# Side-chain swaps in an antibody against a Fido domain protein

The target is a bacterial Fido domain-containing protein: MNWITIEELILIHEWVIKETGGVHGITNPGGLESALTRPFTTFKGQGLFPDLWSKVAALIHSLVSFHPFADGNKRTALVAADVWSVAFLQGQKGACPL

The starting antibody Fv has heavy (HC) and light (LC) chains, each numbered sequentially: VH: QVQLVQSGAEVKKPGSSVKVSCKASGYIFSFYYTHWVRQAPGQGLEWIGYINPYDGYTEYNQNFKDKATITADESTNTAYMELSSLRSEDTAFYFCARLLFPRAYWGQGTTVTVSS VL: DIQLTQSPSSLSASVGDRVTMSCKSSQSVLYYPLRIDLIAWYQQKPGKAPKLLIYWASELESGVPSRFSGSGSGTDFTLTISSLQPEDIATYYCHQLYRGYTFGGGTKLEIK

Computed backbone of the complex, before any changes:
């Protein structure tokens, strides 16, 4: 299953800063890692975020709360959630090349 | 500032192997793919493959999957490419690179010469 | 495998000329979620690493002279030098980051 990778999320952040302005850079690397891995956390063989809504919500919350980038965290969260939602709705069968 | 520094030139005999290193600095090594690119004398750029240092995942150009092995050591921020069963046509410049837009960073290149 | 075909393979022009070169992809390189084409143009001089000129098909890299521009979408892309300068002698490559990270065959640019 192709979820957004760290490199893809950085691409999205760079695009956000390019389009809307702000400061480049990663200020909380651990927060960035956590934001991408948390939606797929399992407990007793079950996903803690079992559906699209909960995964997207976990991603948004983590990016906003952990502030992994110097700037544009909320904007990046919204764009990343949209990118992931499009890939998911398309069945993940070739929508995301990175 | 981001830097990729490669190991020095190598002269090898046919049938041997070579391992080229690429030391990264100025960025979080595990967050970016490290690519390897070949350029034979007078020829174009040829993508060999990449490693994701975060999880060790590799992807190779089909033409190189039996020739090249890409590895990484996160503790030293260094990527490696090993070329096996060297032949004269493996004589080339070899680059490591971080290719994520909008910024690209390239190593200085390593010449590998295969001659008897 | 995405094949990138560059044309012409070589080209001669005079200082001050407008120069164009083509890159054609065997399939779309559009990153649909962001609506950006994952195509870059590189300049390479002998013995040097490639230098990024254009990314996302049309965005000029920082520090690159404004005489360079990129255009196109989908599968057909063009690099343009509006007024050729002597230092622009190089080989130019297109490159895709959509799948498999392939390069075009290059266009060698010489000055008459």
């Amino acid at each position: 299953m192709n979820w957004i990778t760290i490199e893809e999320l950085i691409l999205i952040h760079e695009w956000v800063i390019k389009e809307t302005g702000g400061v480049h850079g990663i200020t909380n690397p651990g927060g960035l890692e956590s934001a991408l891995t948390r939606p797929f956390t399992t407990f007793k063989g079950q996903g803690l975020f079992p559906d699209l809504w909960s995964k997207v919500a976990a991603l948004i919350h983590s990016l906003v709360s952990f502030h992994p980038f110097a700037d544009g965290n909320k904007r990046t969260a919204l764009v990343a959630a949209d990118v992931w939602s499009v890939a998911f709705l398309q069945g993940q069968k070739g929508a995301c090349p990175l | 500032q981001v830097q990729l520094v490669q190991s020095g030139a190598e002269v090898k005999k046919p049938g041997s192997s070579v391992k080229v290193s690429c030391k990264a600095s100025g960025y979080i090594f595990s967050f970016y793919y490290t690519h390897w690119v070949r350029q034979a004398p007078g020829q174009g750029l040829e993508w060999i493959g990449y490693i994701n240092p975060y999880d060790g995942y590799t992807e190779y150009n089909q033409n190189f999957k039996d020739k090249a092995t890409i590895t990484a050591d996160e503790s030293t921020n260094t990527a490696y490419m090993e070329l096996s069963s060297l032949r004269s046509e493996d004589t080339a410049f070899y680059f490591c690179a971080r290719l994520l837009f909008p910024r690209a960073y390239w190593g200085q290149g390593t010449t590998v010469t295969v001659s008897s | 495998d995405i094949q990138l075909t560059q044309s012409p393979s070589s080209l001669s022009a005079s200082v001050g000329d407008r120069v164009t070169m083509s890159c054609k992809s065997s399939q779309s390189v559009l990153y649909y979620p962001l609506r950006i084409d994952l195509i870059a143009w590189y300049q390479q001089k002998p013995g040097k690493a490639p230098k990024l000129l254009i990314y996302w098909a049309s965005e000029l890299e920082s520090g690159v002279p404004s005489r360079f521009s990129g255009s196109g979408s989908g599968t057909d892309f063009t690099l343009t030098i509006s007024s050729l300068q002597p230092e622009d002698i190089a080989t130019y490559y297109c490159h895709q980051l959509y799948r498999g990270y392939t390069f075009g065959g290059g266009t060698k640019l010489e000055i008459k």

Nothing here is measured: all structures and binding effects are a model's predictions.

## Round 1: HC F31L and LC Y101I

HC F31 rests against target I6, I10, I26, P29, L32 and E33, while LC Y101 grazes target E7 and L98. With both swaps, predicted binding goes down, so the starting design remains the baseline.

The leucine loses target I10 and E33, and the isoleucine makes no lasting contact. Leucine may be too small for this mostly hydrophobic patch.

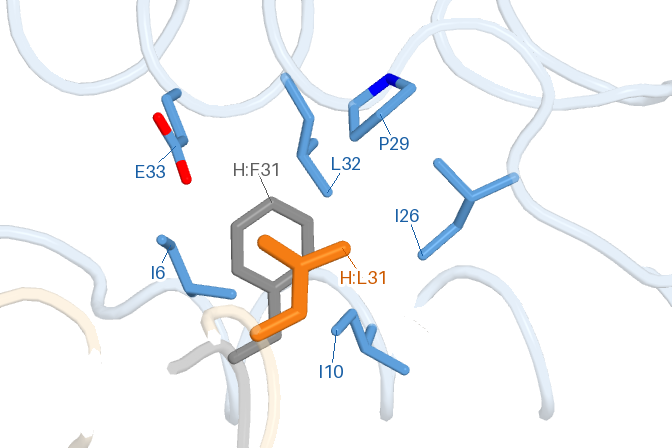
HC F31L (old side chain gray, new orange) with target I6, I10, I26, P29, L32 and E33 (blue). The close-ups each come from a single predicted structure, whose polar contacts are dashed; the text counts only contacts that most of the models share.

## Round 2: HC Y32F and HC Y33Q

HC Y32 touches target I10; HC Y33 lies against target E7, sharing a backbone hydrogen bond. Carrying these swaps, the modelled complex appears less stable than the baseline.

Both contacts survive, with glutamine hydrogen-bonding to target E7, so they do not clearly explain the drop.

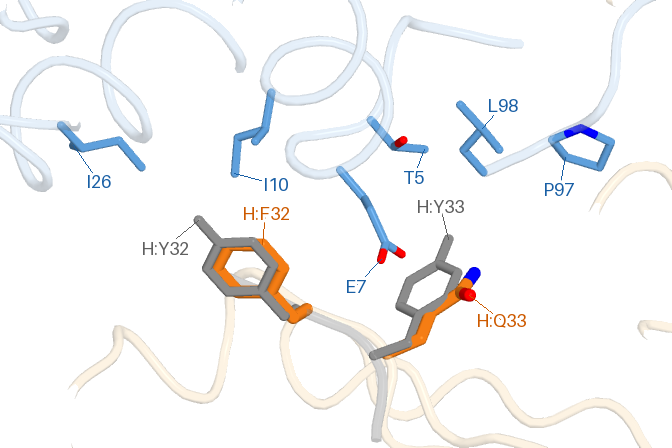
HC Y32F and Y33Q with target T5, E7 and I10.

## Round 3: HC R103N and LC W56F

HC R103 skims target E14 and H24, and LC W56 covers target L11, W15 and K18. The predicted verdict is neutral, and the baseline stays.

Asparagine finds no regular partner. Phenylalanine loses target K18 but keeps L11 and W15, which may be enough.

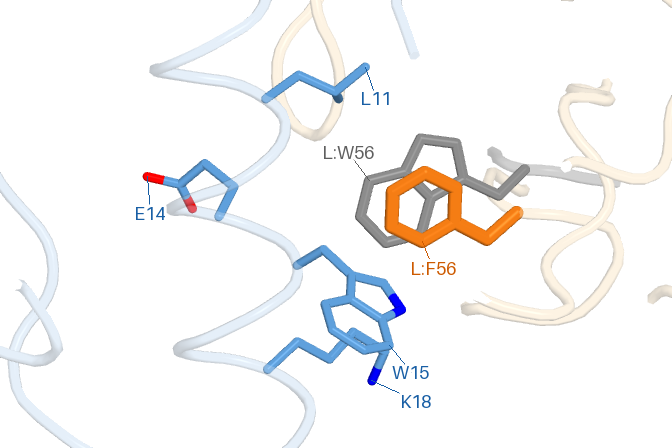
LC W56F with target L11, W15 and K18.

## Round 4: HC F31R and HC P102R

HC F31 occupies the hydrophobic patch, and HC P102 touches target E14. For this variant, predicted affinity falls far below the baseline.

HC R31 forms a salt bridge with target E33, and HC R102 with target E14. However, HC R31 gives up target I10, I26 and L32, and charge pairs probably cannot repay that lost burial.

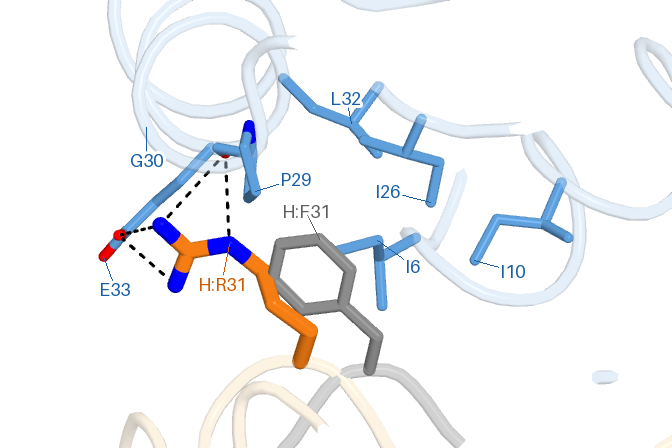
HC F31R with target I10, I26, L32 and E33.

## Round 5: HC Y54V and LC Y32F

HC Y54 leans on target I6 and E33, and LC Y32 on target V86. If both are swapped, binding is expected to go down.

Valine loses its hold, probably for lack of reach, and phenylalanine only brushes target Q92. Either loss could matter.

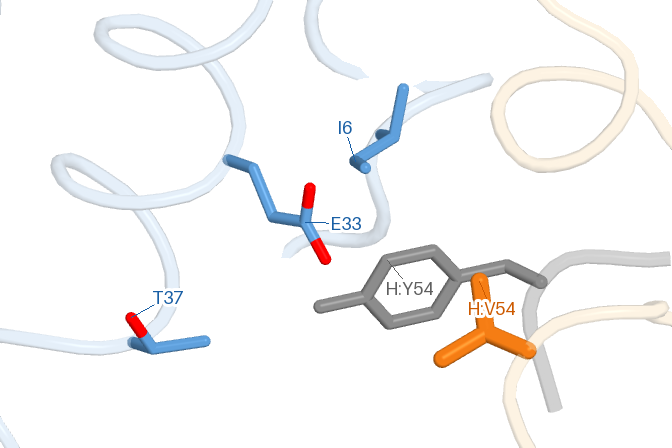
HC Y54V with target I6, E33 and T37.

## Round 6: HC F31H and LC Y32F

HC F31 spans the hydrophobic patch, and LC Y32 meets target V86. With this pair, the computed complex looks less stable than the baseline.

Histidine retains only target P29, and LC F32 disengages. A smaller, polar ring seems a poor match for the patch.

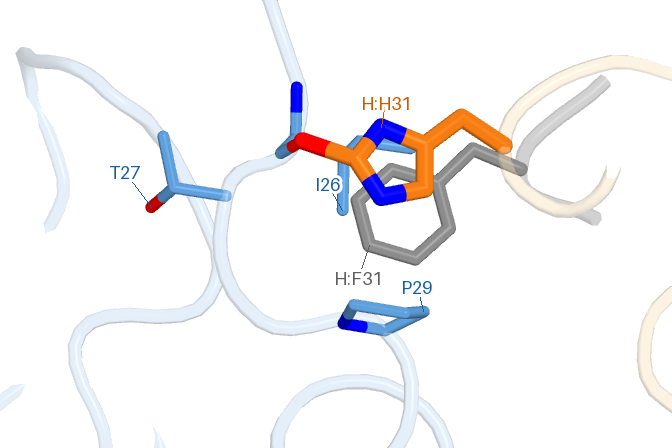
HC F31H with target I26, T27 and P29, the old binder laid onto the new pose.

## Round 7: HC F31S, HC Y32F and HC P102L

The old residues contact the hydrophobic patch, target I10 and target E14, respectively. The predicted verdict is strongly unfavorable.

HC F32 and HC L102 keep their partners, but serine trades the whole patch for a hydrogen bond to target E33, likely the main cost.

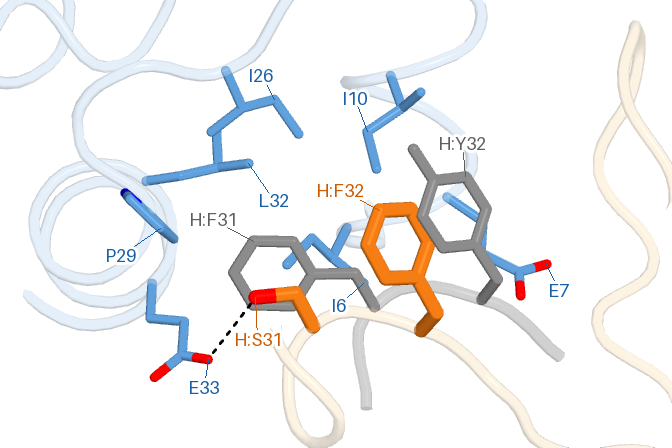
HC F31S and Y32F with target I6, I10 and E33.

## Round 8: HC Y54F and LC Y31H

HC Y54 contacts target I6 and E33, and LC Y31 contacts target P97. Predicted affinity rises, and this variant becomes the baseline.

HC F54 adds target L36 and T37, LC H31 settles against target V83, and LC P33 gains target V86. Dropping the hydroxyl may let HC F54 sit closer, though either swap could supply the gain.

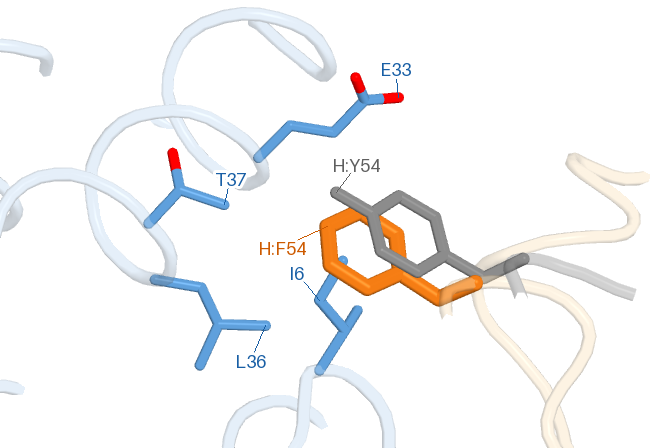
HC Y54F with target I6, E33, L36 and T37.

## Round 9: HC I28L, HC F31Y and HC L100R

HC I28 touches target P29, HC F31 the hydrophobic patch, and HC L100 target E7, I10 and L11. If all three change, predicted binding drops sharply.

Leucine adds target I26. Tyrosine hydrogen-bonds to target P29 and E33 but loses I10, I26 and L32. Arginine forms a salt bridge with target E7 but leaves I10 and L11. Polar bonds again seem poor compensation for nonpolar contact.

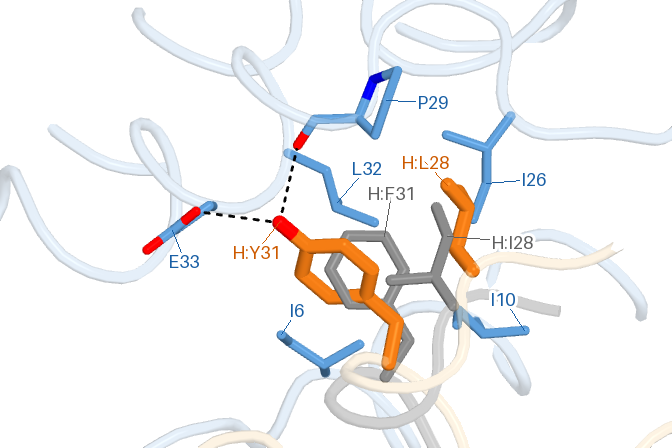
HC I28L and F31Y with target I26, P29 and E33.

## Round 10: HC F31Q, HC L100A and LC I36A

HC F31 and HC L100 both reach target I10 and its surroundings, while LC I36 touches target W15. Carrying these swaps, the modelled complex appears far less stable than the baseline.

The model cannot place this variant reliably, so its contacts are unknown. Removing so much hydrophobic surface is a plausible cause.

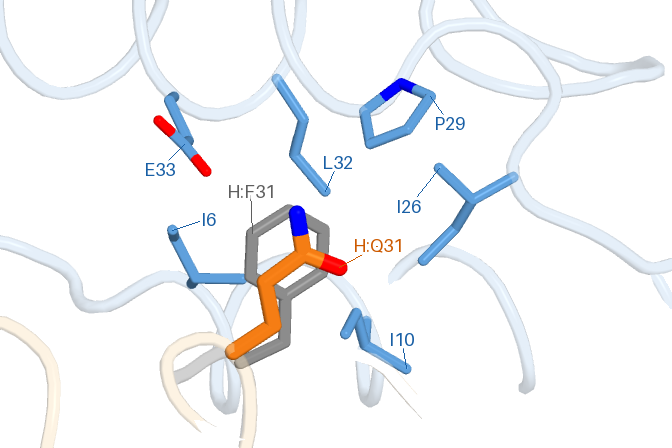
HC F31Q, laid onto the earlier design's pose, with target I6, I10 and P29.

## Round 11: HC F54N and HC L100N

HC F54 lies along target I6, E33, L36 and T37, and HC L100 along target E7, I10 and L11. The computed verdict is unfavorable.

HC N54 merely grazes target E33, and HC N100 keeps only target E7, now with a hydrogen bond. Asparagine is probably too short and polar for these surfaces.

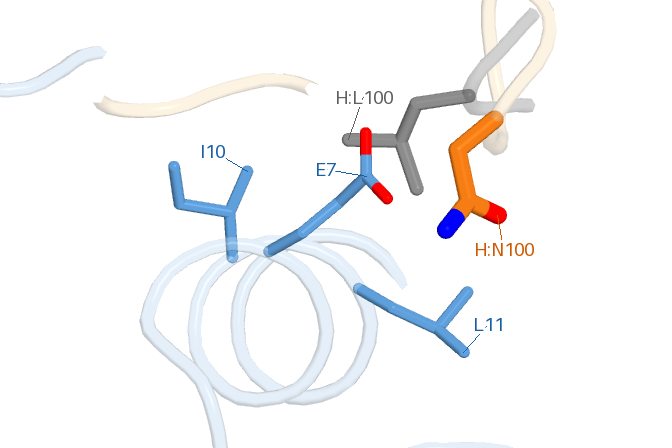
HC L100N with target E7, I10 and L11.

## Round 12: HC F31I, HC Y32H and LC H31P

The old residues meet the hydrophobic patch, target I10 and target V83, respectively. For this variant, predicted affinity falls steeply.

No dependable binding position emerges, so contacts cannot explain the result. Isoleucine may fit differently from a flat ring, and proline may distort its loop.

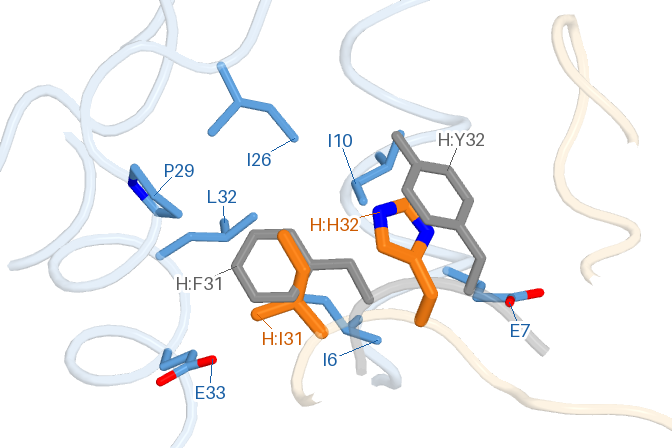
HC F31I and Y32H with target I6, I10 and I26.

## Round 13: HC Y33H and LC Y32S

HC Y33 hydrogen-bonds with target T5 and E7, and LC Y32 touches target V86. With both swapped, predicted binding stays flat, and the baseline is kept.

Histidine loses target T5 but adds a hydrogen bond to E7, while serine only skims target Q90. These positions may be tolerant, or the effects may cancel.

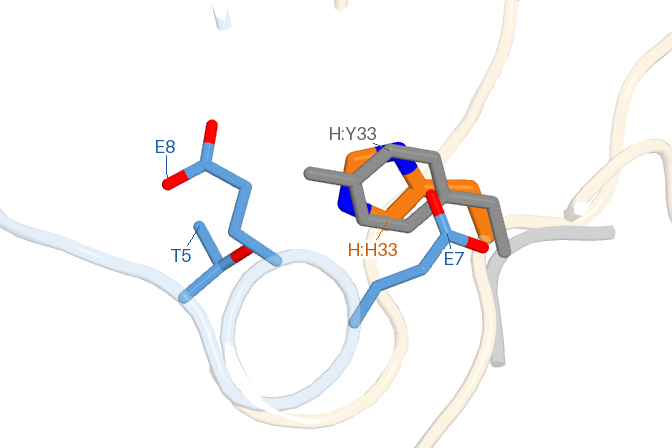
HC Y33H with target T5, E7 and E8.

## Round 14: HC L100H and LC Y101I

HC L100 nestles against target E7, I10 and L11, and LC Y101 brushes target E7. With these swaps, the computed complex looks less stable than the baseline.

Histidine holds only target E7, and isoleucine has no consistent partner. Losing target I10 and L11 is the likely cost, although LC Y101I, also present in round 1, may contribute.

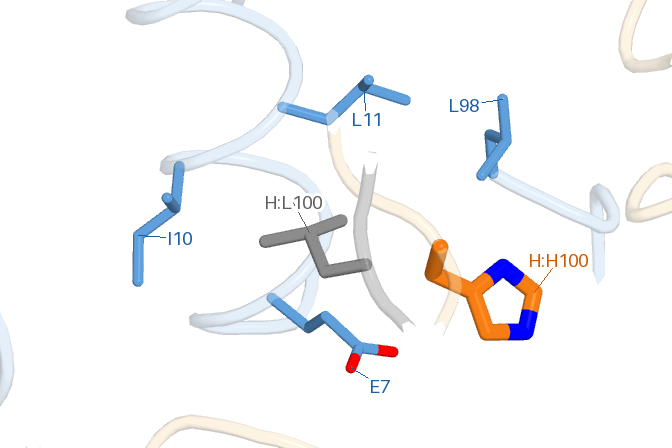
HC L100H with target E7, I10 and L11.

## Round 15: HC L100I and LC P33R

HC L100 contacts target E7, I10 and L11, and LC P33 contacts target V83 and V86. The predicted verdict is favorable, and both swaps enter the baseline.

Isoleucine preserves leucine's contacts. Arginine lies against target V79 and V83 and forms a salt bridge with D82. This charge pair comes with nonpolar contact, which may explain the gain.

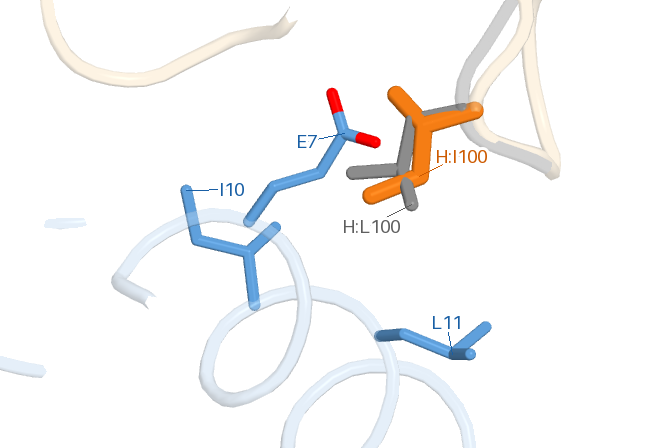
HC L100I with target E7, I10 and L11.

## Round 16: HC I100L, HC F101G and LC Y98F

HC I100 sits on target E7, I10 and L11. HC F101 only grazes target L11 and E14, as LC Y98 does target A95 and P97. Predicted affinity rises, giving a new baseline.

The restored leucine keeps the same partners, glycine makes no stable contact, and LC F98 brushes target P97. Elsewhere, HC R103 gains a salt bridge with target E14, LC W56 also reaches that glutamate, and LC Y32 meets target L98. Removing the HC F101 ring may let its neighbors settle, but no swap is tested alone.

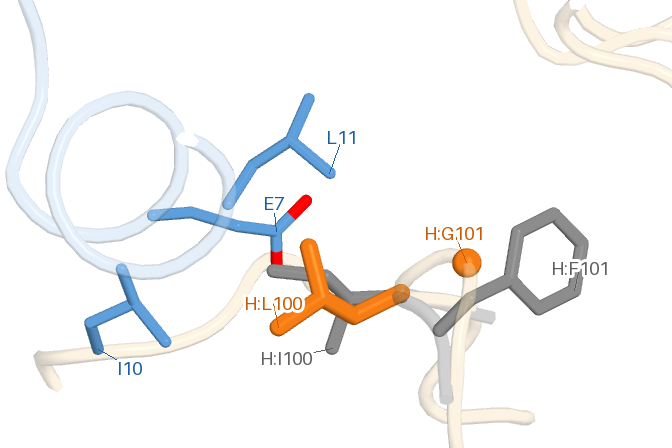
HC I100L and F101G with target E7, I10 and L11.

## What this target wants from a binder

The best design comes from round 16 and is predicted to bind far better than the start. It carries HC Y54F, HC F101G, LC Y31H, LC P33R and LC Y98F.

Its sequence is: VH: QVQLVQSGAEVKKPGSSVKVSCKASGYIFSFYYTHWVRQAPGQGLEWIGYINPFDGYTEYNQNFKDKATITADESTNTAYMELSSLRSEDTAFYFCARLLGPRAYWGQGTTVTVSS VL: DIQLTQSPSSLSASVGDRVTMSCKSSQSVLHYRLRIDLIAWYQQKPGKAPKLLIYWASELESGVPSRFSGSGSGTDFTLTISSLQPEDIATYYCHQLFRGYTFGGGTKLEIK

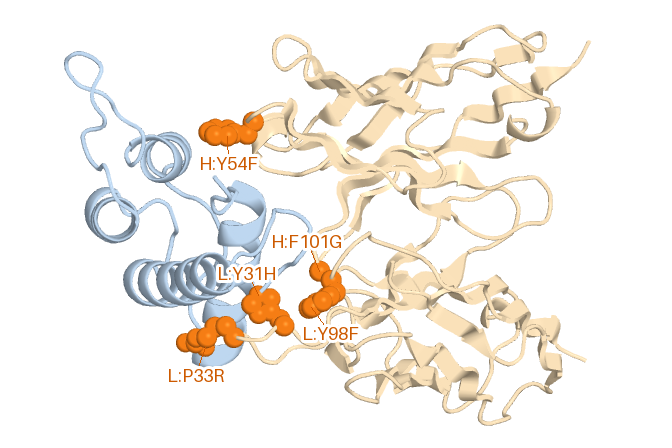
The final complex, target pale blue and binder pale orange, with side chains that differ from the start as orange spheres.

Because swaps always come in groups, each preference is an inference. Above all, the predictions favor covering the target's nonpolar surfaces: phenylalanine at HC 31 over target I6, I10, I26, P29 and L32, leucine or isoleucine at HC 100 against target I10 and L11, and an aromatic ring at HC 54 beside target I6.

They also favor arginine at LC 33 near target D82, histidine at LC 31 near target V83, and glycine at HC 101 alongside the bridge from HC R103 to target E14. Either tryptophan or phenylalanine appears to suit LC 56, and either tyrosine or histidine HC 33.

They disfavor small, polar or charged replacements at HC 31 and HC 100, and short side chains at HC 54. New hydrogen bonds and salt bridges appear worthwhile only when the hydrophobic contacts survive.